# A nanobody against a response regulator receiver protein

The starting design is a nanobody that meets a response regulator receiver protein from the Terrabacteria group through its CDR2 and CDR3 loops.

Target sequence: MNRKILIVDDEEDVRAIAKLGLEMAAGWNVLTASSGQEALKVAATHKPDVILLDMMMPDMDGRATLQQLKANPATKKIPVILLTAKLQQSDRESFTDMDVAAIFAKPFRPLKLAEQINEVLVAL

Starting nanobody: QVQLQESGGGLVQAGGSLRLSCAASGNISSINSMGWYRQAPGKERELVASILSDGSTDYADSVKGRFTISRDNAKNTVYLQMNSLKPEDTAVYYCAAGEGSVTIISGGLRALMDYWGQGTQVTVSS

Predicted starting complex, target first:
Amino acid sequence: MNRKILIVDDEEDVRAIAKLGLEMAAGWNVLTASSGQEALKVAATHKPDVILLDMMMPDMDGRATLQQLKANPATKKIPVILLTAKLQQSDRESFTDMDVAAIFAKPFRPLKLAEQINEVLVAL
Amino acid sequence: QVQLQESGGGLVQAGGSLRLSCAASGNISSINSMGWYRQAPGKERELVASILSDGSTDYADSVKGRFTISRDNAKNTVYLQMNSLKPEDTAVYYCAAGEGSVTIISGGLRALMDYWGQGTQVTVSS
């Protein structure tokens, strides 16, 4: 299935390698945002099928960005996958209170991202 | 490339205990998450407990306080100690393993698993 994906991460290398991996493995249409503020605009304008959202960003972090995405009727139904370095038991429990579809550990394997995202979307 | 060998299932009276074991072999260098799922007749397969190589654990609410998952990294073996067993614990228990890099939240909290055992029957009689 050809999907439109928004990748939100303040690190250029992370955005670039994730975009390359999704394009190579699945030929998906990949949009990027370098900040939470940009992500809000891109998501509302382009209405991607899924958002990969980095948890740790300067100024507007992933939690704040998620809250605004879910408060806006134009974007609230878009599934969000968080990217985080924290997958300990206590961190997982804190994430279950958030309106997200899944949590992916960083570092990720670029060529596996499309398959992993598909597993999340099928589970919806 | 990864084989999971389960043992320890059987018939037990309510209030009793069982200990399940699952040994992983083959190309196991990429395995970080191991755990147990169960499927009762007419129900969907559900998470029971999972454990990462760093010792972090996750349990279904229905088994918290009664079941304990543990891991012997040297033997690549995961264990499920099941105490205070109830008839509703009756199910086929499956060992599962994966990279531990994905946690799915929609449709129930669970780690994405790449490999599955054949299953072992646990039957709890009253």

Numbering runs sequentially along each chain rather than following an antibody scheme. In CDR2, binder L52 rests against target R92. In CDR3, E99 forms a salt bridge with target R109, L109 lies against target T96, and L112 against target E119.

Every structure and effect on binding described here comes from computation, not experiment. Each round makes substitutions in the template, the best design so far, and is judged against it.

## CDR1 and the middle of CDR3

In round 1, S33→D makes predicted binding stronger. The serine, in CDR1, has no lasting contact with the target, whereas the aspartate forms a salt bridge with target R92. Binder T103 also gains a hydrogen bond and packing with that arginine, and binder L52 settles against target Q89. The negative charge probably holds the long, flexible arginine where other residues can reach it. D33 enters the template.

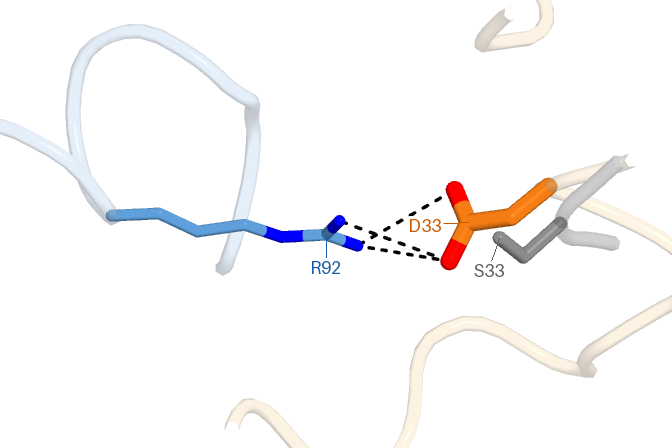
S33→D beside target R92, with the old side chain in gray, the new one in orange and the target in blue. Only one of the repeated predictions is pictured each time, with dashes for its possible hydrogen bonds; the text follows the consensus of the predictions, so the two can differ.

Round 2 tries T103→Q in CDR3, which basically leaves predicted binding where it is. The glutamine gives up the threonine's hydrogen bond to target R92 but still lies against that residue, and adds contact with target L87. The backbone hydrogen bond to target I103 survives. The loss and gain may roughly cancel, and the template keeps T103.

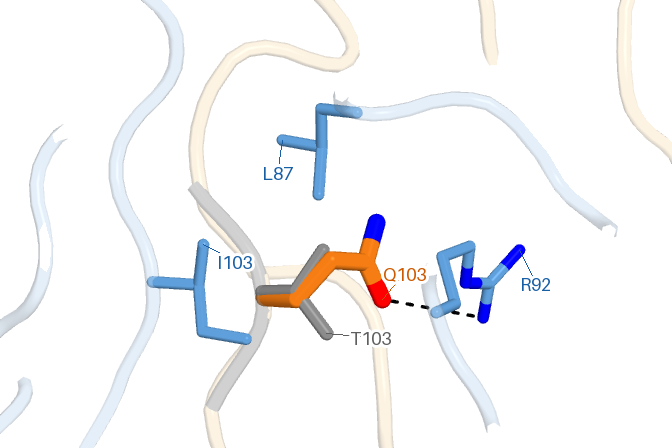
T103→Q with target L87, R92 and I103.

Once D33→S, G100→L and I104→V are introduced in round 3, the nanobody is predicted to be a far weaker binder. It has no reliable placement on the target, so only the old contacts can guide us. Reverting D33 removes the salt bridge to target R92. In CDR3, G100 only grazes target L87, R92 and A105, but leucine there demands more room and a less flexible backbone. I104 makes only light contacts, including target A102 and V120. The blame cannot be divided, and the template stands.

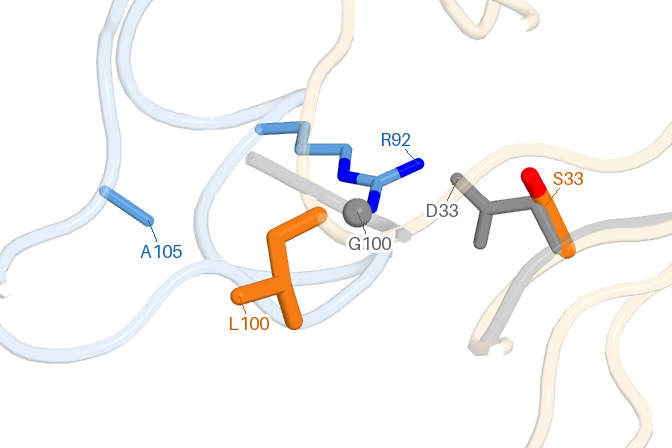
G100→L and D33→S laid onto the template's pose, with target R92 and A105.

## CDR3 along the target's strand, and the CDR2 edge

In round 4, S101→Y makes predicted binding much weaker. Binder S101 pairs its backbone with that of target A105, in a strand, and also hydrogen-bonds to target Q116 on a helix. With tyrosine, the model finds no convincing arrangement of the complex. A large ring probably cannot fit where the two backbones come so close, and the serine stays.

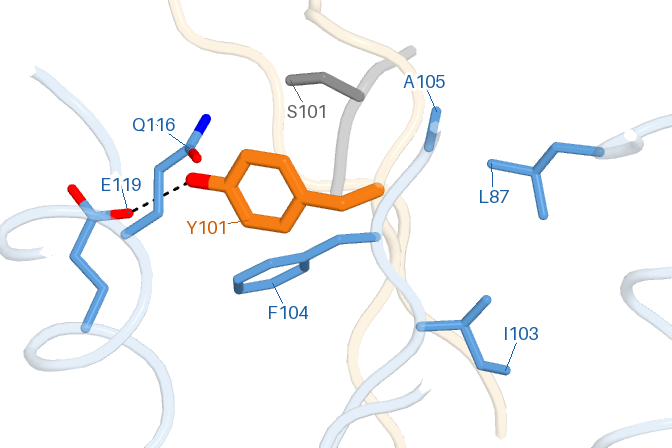
S101→Y with target L87, I103, F104, A105, Q116 and E119.

Round 5 combines D33→L, I105→R and S106→L, which push predicted binding sharply downward. In the template, binder I105 lies against target V100, A101, A102 and I103, and both it and S106 form backbone hydrogen bonds with target A101. Arginine would bring charge to this nonpolar patch, while leucine at 33 cannot form the salt bridge to target R92. Either could help explain why the variant has no dependable pose. None of the three is kept.

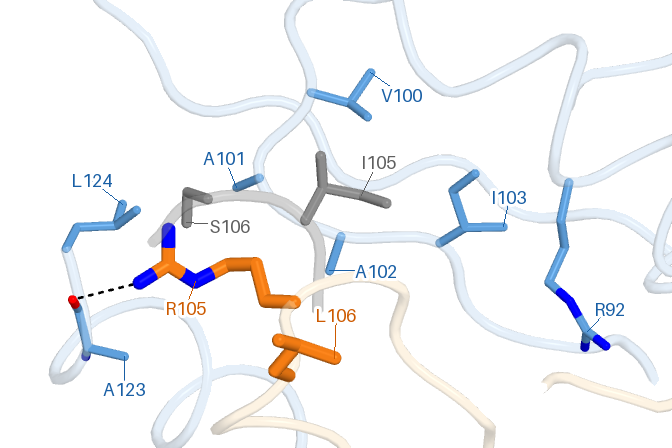
I105→R and S106→L with target R92, V100, A101, A102, I103, A123 and L124.

With D33→T, E99→D and S101→D in round 6, the nanobody becomes a much poorer binder in the prediction. Its position on the target is left uncertain. Threonine removes the charge facing target R92, and the shorter acid at 99 may struggle to reach target R109. Aspartate at 101 puts a charge into the serine's seemingly tight space. With several contacts disturbed at once, no single cause stands out, and the template is unchanged.

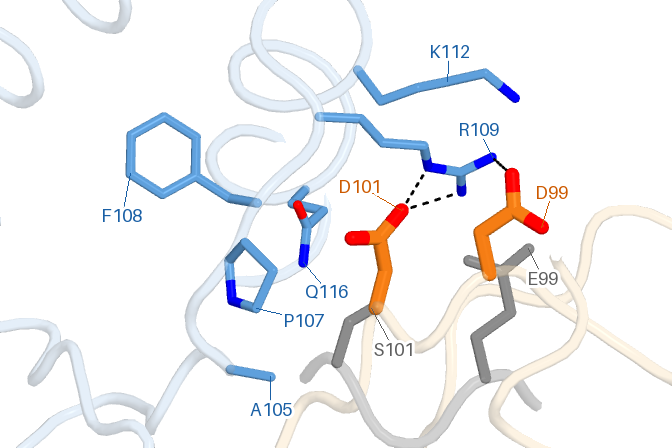
S101→D and E99→D with target A105, P107, F108, R109, K112 and Q116.

In round 7, D54→S, S56→G and D114→K make modelled binding far weaker. In the template's CDR2, D54 just brushes target Q88 and S56 rests on target Q89. In CDR3, D114 forms a salt bridge with target K112, so lysine would turn attraction into repulsion. That is a plausible cause, but there is no trustworthy new structure to check it against. All three are dropped.

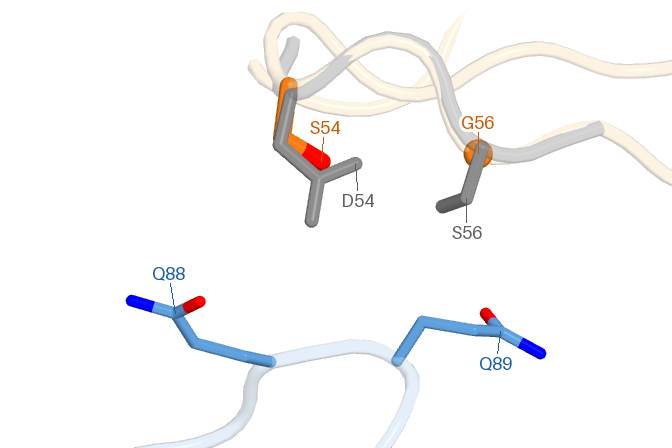
D54→S and S56→G laid onto the template's pose, with target Q88 and Q89.

Round 8 brings S101→F, S106→W and L109→D, which drive expected binding steeply down. Aromatic rings replace two serines whose backbones bond to target A105 and A101. Binder L109, which lies along target R92, E93 and T96, becomes an acid next to the acidic E93. Crowding and repulsion may both contribute to the lack of a settled pose, and the template stays.

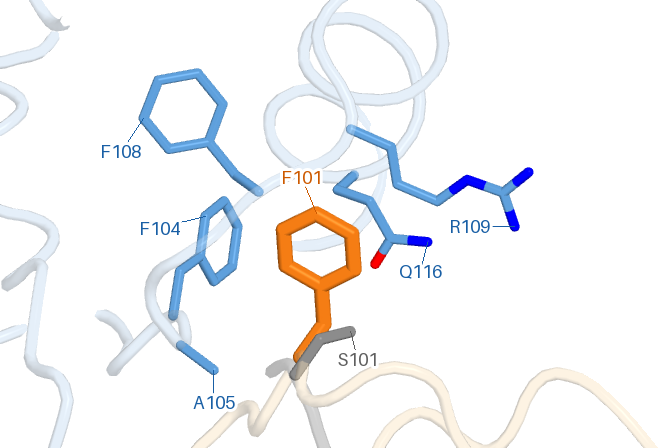
S101→F with target F104, A105, F108, R109 and Q116.

Once D54→T, S101→Y and I105→L are introduced in round 9, predicted binding is again far weaker. The complex cannot be placed with any certainty. Tyrosine at 101 has this effect alone in round 4, so we learn little about the light contact of D54 with target Q88, or whether leucine suits the nonpolar patch around target A101. Nothing is carried forward.

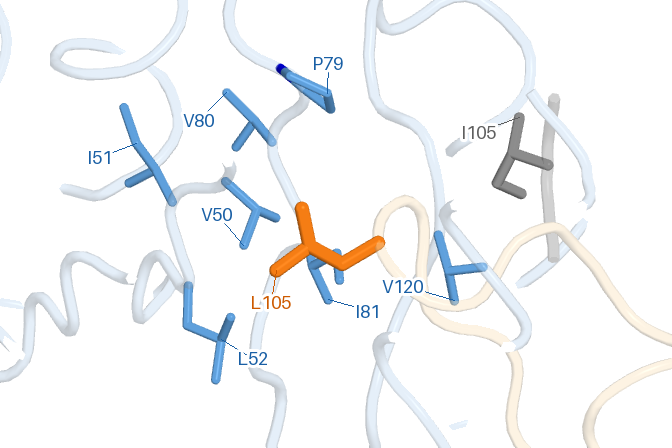
I105→L laid onto the template's pose, with target V50, I51, L52, P79, V80, I81 and V120.

In round 10, S101→T makes computed binding much weaker. Threonine keeps a hydroxyl and adds only a methyl group, yet it too leaves the nanobody without a reliable pose. This suggests that a hydroxyl for target Q116 is not enough. The space beside target A105 may be too tight even for a small branch, which would also fit the results with tyrosine, phenylalanine and aspartate. S101 remains.

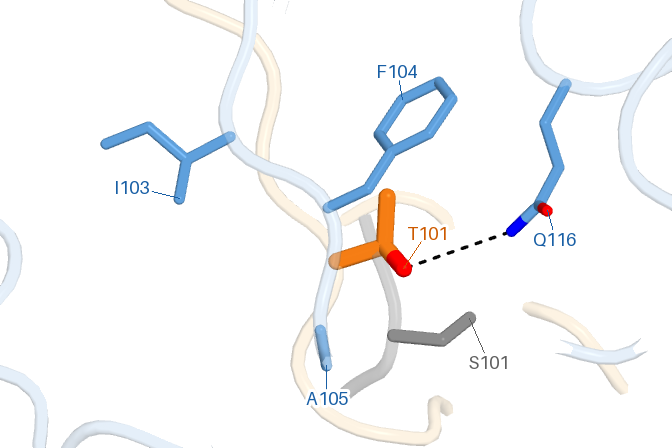
S101→T with target I103, F104, A105 and Q116.

## The flanks of CDR3, with CDR1

Round 11 combines N32→K, L109→M and L112→G, which basically push predicted binding upward. In CDR1, N32 only skims target R92, whereas K32 lies against target L87. M109 keeps the leucine's contacts with target R92, E93 and T96, while G112 gives up the contact with target E119.

The nanobody also shifts on the target. Binder S53 and the backbone of G100 gain hydrogen bonds to target R92, although binder D54 comes close to the like-charged target E93. Binder S56 leaves target Q89, V102 leaves target F104, and S101 loses its backbone pairing with target A105. The fuller grip on R92 may outweigh these costs, but no one substitution can be credited. All three enter the template.

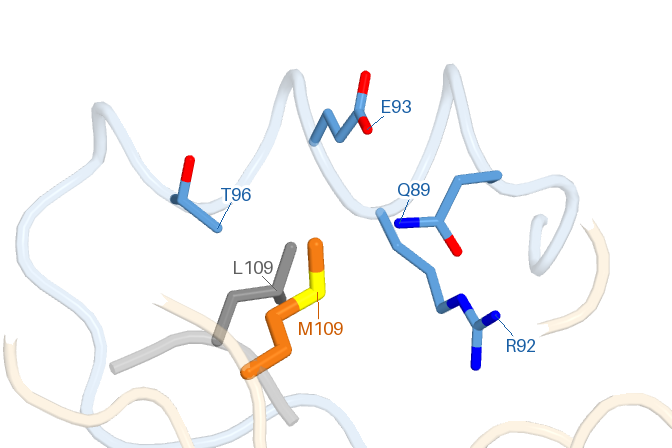
L109→M with target Q89, R92, E93 and T96.

With I28→T, E99→I and T103→Q in round 12, the nanobody is expected to be a far weaker binder. In the template, I28 in CDR1 has no stable target contact, E99 pairs with target R109, and T103 now rests against target V120. The variant cannot be placed reliably. Losing the salt bridge could matter, and so could glutamine in surroundings that have changed since round 2, but the contacts do not settle it. The template is retained.

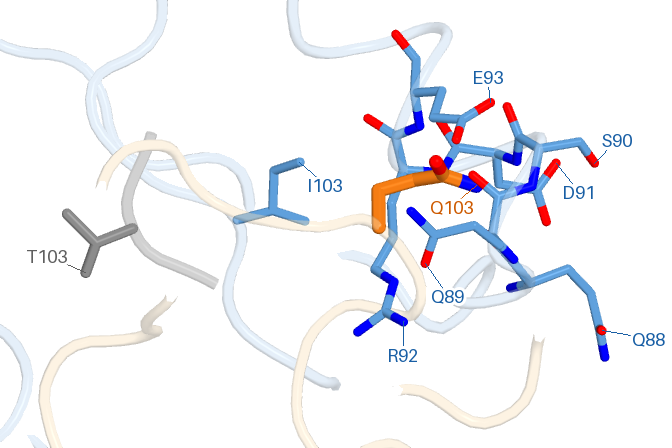
T103→Q laid onto the template's pose, with target Q88, Q89, S90, D91, R92, E93 and I103.

In round 13, E99→I, T103→R and G112→L make predicted binding stronger. I99 trades the salt bridge with target R109 for nonpolar contact with target A105, and binder Y115 loses its hydrogen bond to that arginine. R103 lies against target A123 instead of V120. The restored L112 covers target F104 and E119, where glycine offers nothing.

Added packing plausibly repays the lost polar contacts, though the credit belongs to the set. The result also shows that isoleucine at 99 is acceptable in the right company, so it is unlikely to explain round 12 alone. This variant becomes the template.

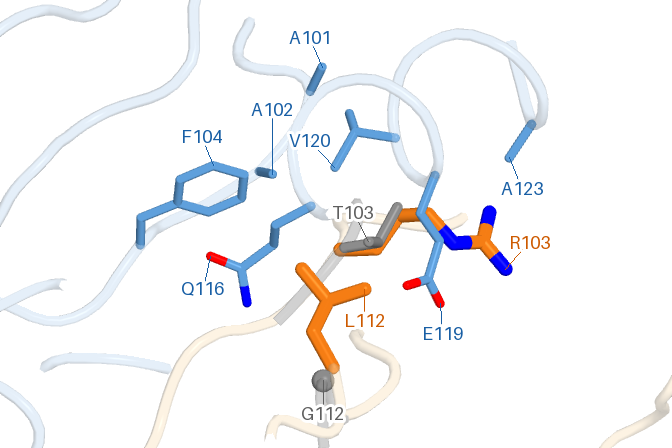
T103→R and G112→L with target A101, A102, F104, Q116, E119, V120 and A123.

Round 14 tries I28→T, I99→E and R103→L, which push predicted binding downward. Neither residue at 28 holds a target contact. E99 recovers its salt bridge with target R109, and L103 moves away from target A123 to lie against target L87 and R92, pairing its backbone with target I103.

The pose slips back toward the earlier one. Binder L52, S101 and V102 regain their contacts with target Q89, A105 and F104. The hydrogen bonds from binder S53 and G100 to target R92 disappear, as does the close approach of binder D54 to target E93. Those hydrogen bonds may be worth more than what is recovered. The template stays.

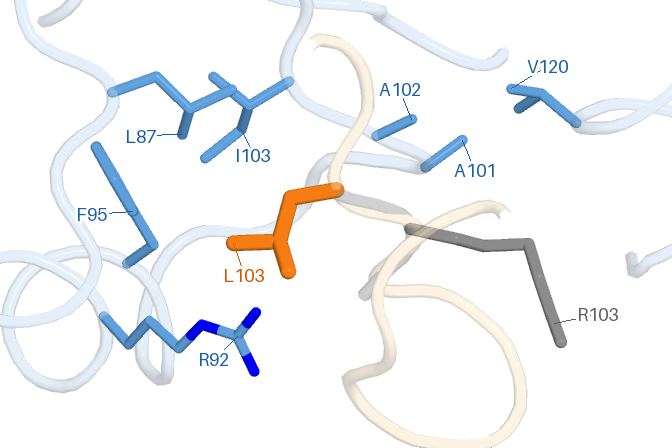
R103→L with target L87, R92, F95, A101, A102, I103 and V120.

## CDR2 and CDR1 around target R92

Once L52→K is introduced in round 15, the nanobody is predicted to be a weaker binder. Leucine and lysine both make only glancing contact with target Q89 and R92, but the neighboring binder S53 loses its hydrogen bond to R92. A positive charge so near the arginine probably unsettles it. L52 is kept.

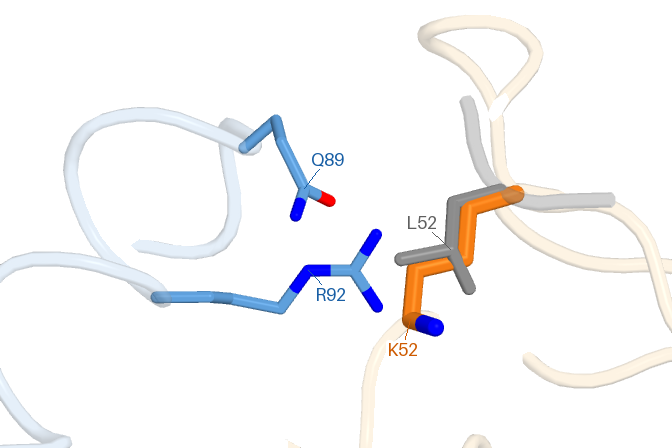
L52→K with target Q89 and R92.

In round 16, D33→Q makes predicted binding far weaker. The neutral glutamine loses the salt bridge to target R92 and finds no lasting contact to replace it. The pose shifts, binder S53 loses its hydrogen bond to R92, and binder D54 moves away from target Q89 and E93. Together with round 1, this suggests that the charge at 33 organizes the surrounding contacts. The template keeps D33.

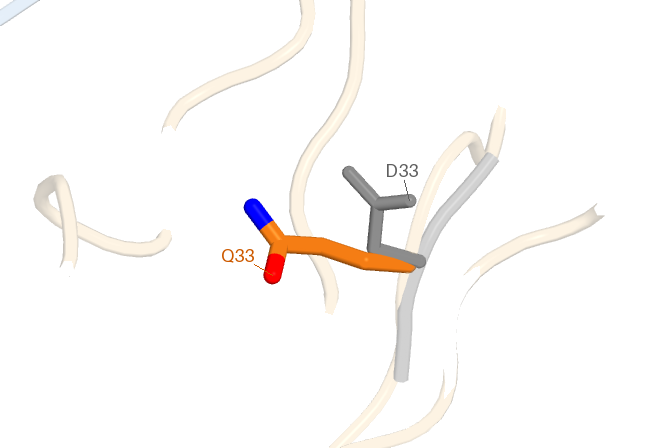
D33→Q with the old binder laid onto the new pose, where no target residue is near enough to draw.

## The interface as a whole

The best design is the one from round 13. It differs from the start by N32→K, S33→D, E99→I, T103→R and L109→M, with L112 back in place. Its predicted binding is far stronger than the start's, and its interface is modelled with confidence.

Final nanobody: QVQLQESGGGLVQAGGSLRLSCAASGNISSIKDMGWYRQAPGKERELVASILSDGSTDYADSVKGRFTISRDNAKNTVYLQMNSLKPEDTAVYYCAAGIGSVRIISGGMRALMDYWGQGTQVTVSS

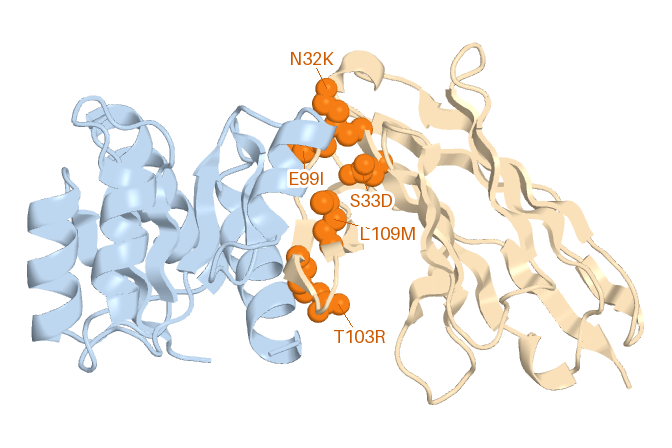
The whole final complex, with the target in pale blue, the binder in pale orange and the side chains that differ from the start as orange spheres.

Above all, the predictions favor a binder that surrounds target R92. Aspartate at binder position 33 supplies the countercharge, S53 and the backbone of G100 add hydrogen bonds, and V102 and M109 lie against the arginine.

They also favor a CDR3 that runs closely along the target's strand. Binder V102 and I104 pair their backbones with target I103 and A101, while a small serine at 101 touches target F104 and hydrogen-bonds to the backbone of target A105. On the flanks, I99 against target A105, R103 against target A123, and L112 over target F104 and E119 are supported as a group. Binder D114 and Y115 complete the edge at target R109 and Q116.

The predictions argue against a neutral residue at 33, a positive charge at 52, and anything larger than serine at 101. Charge at 105 or 109, bulk at 100 or 106, and charge reversal at 114 also look risky, although each is tested only alongside other substitutions.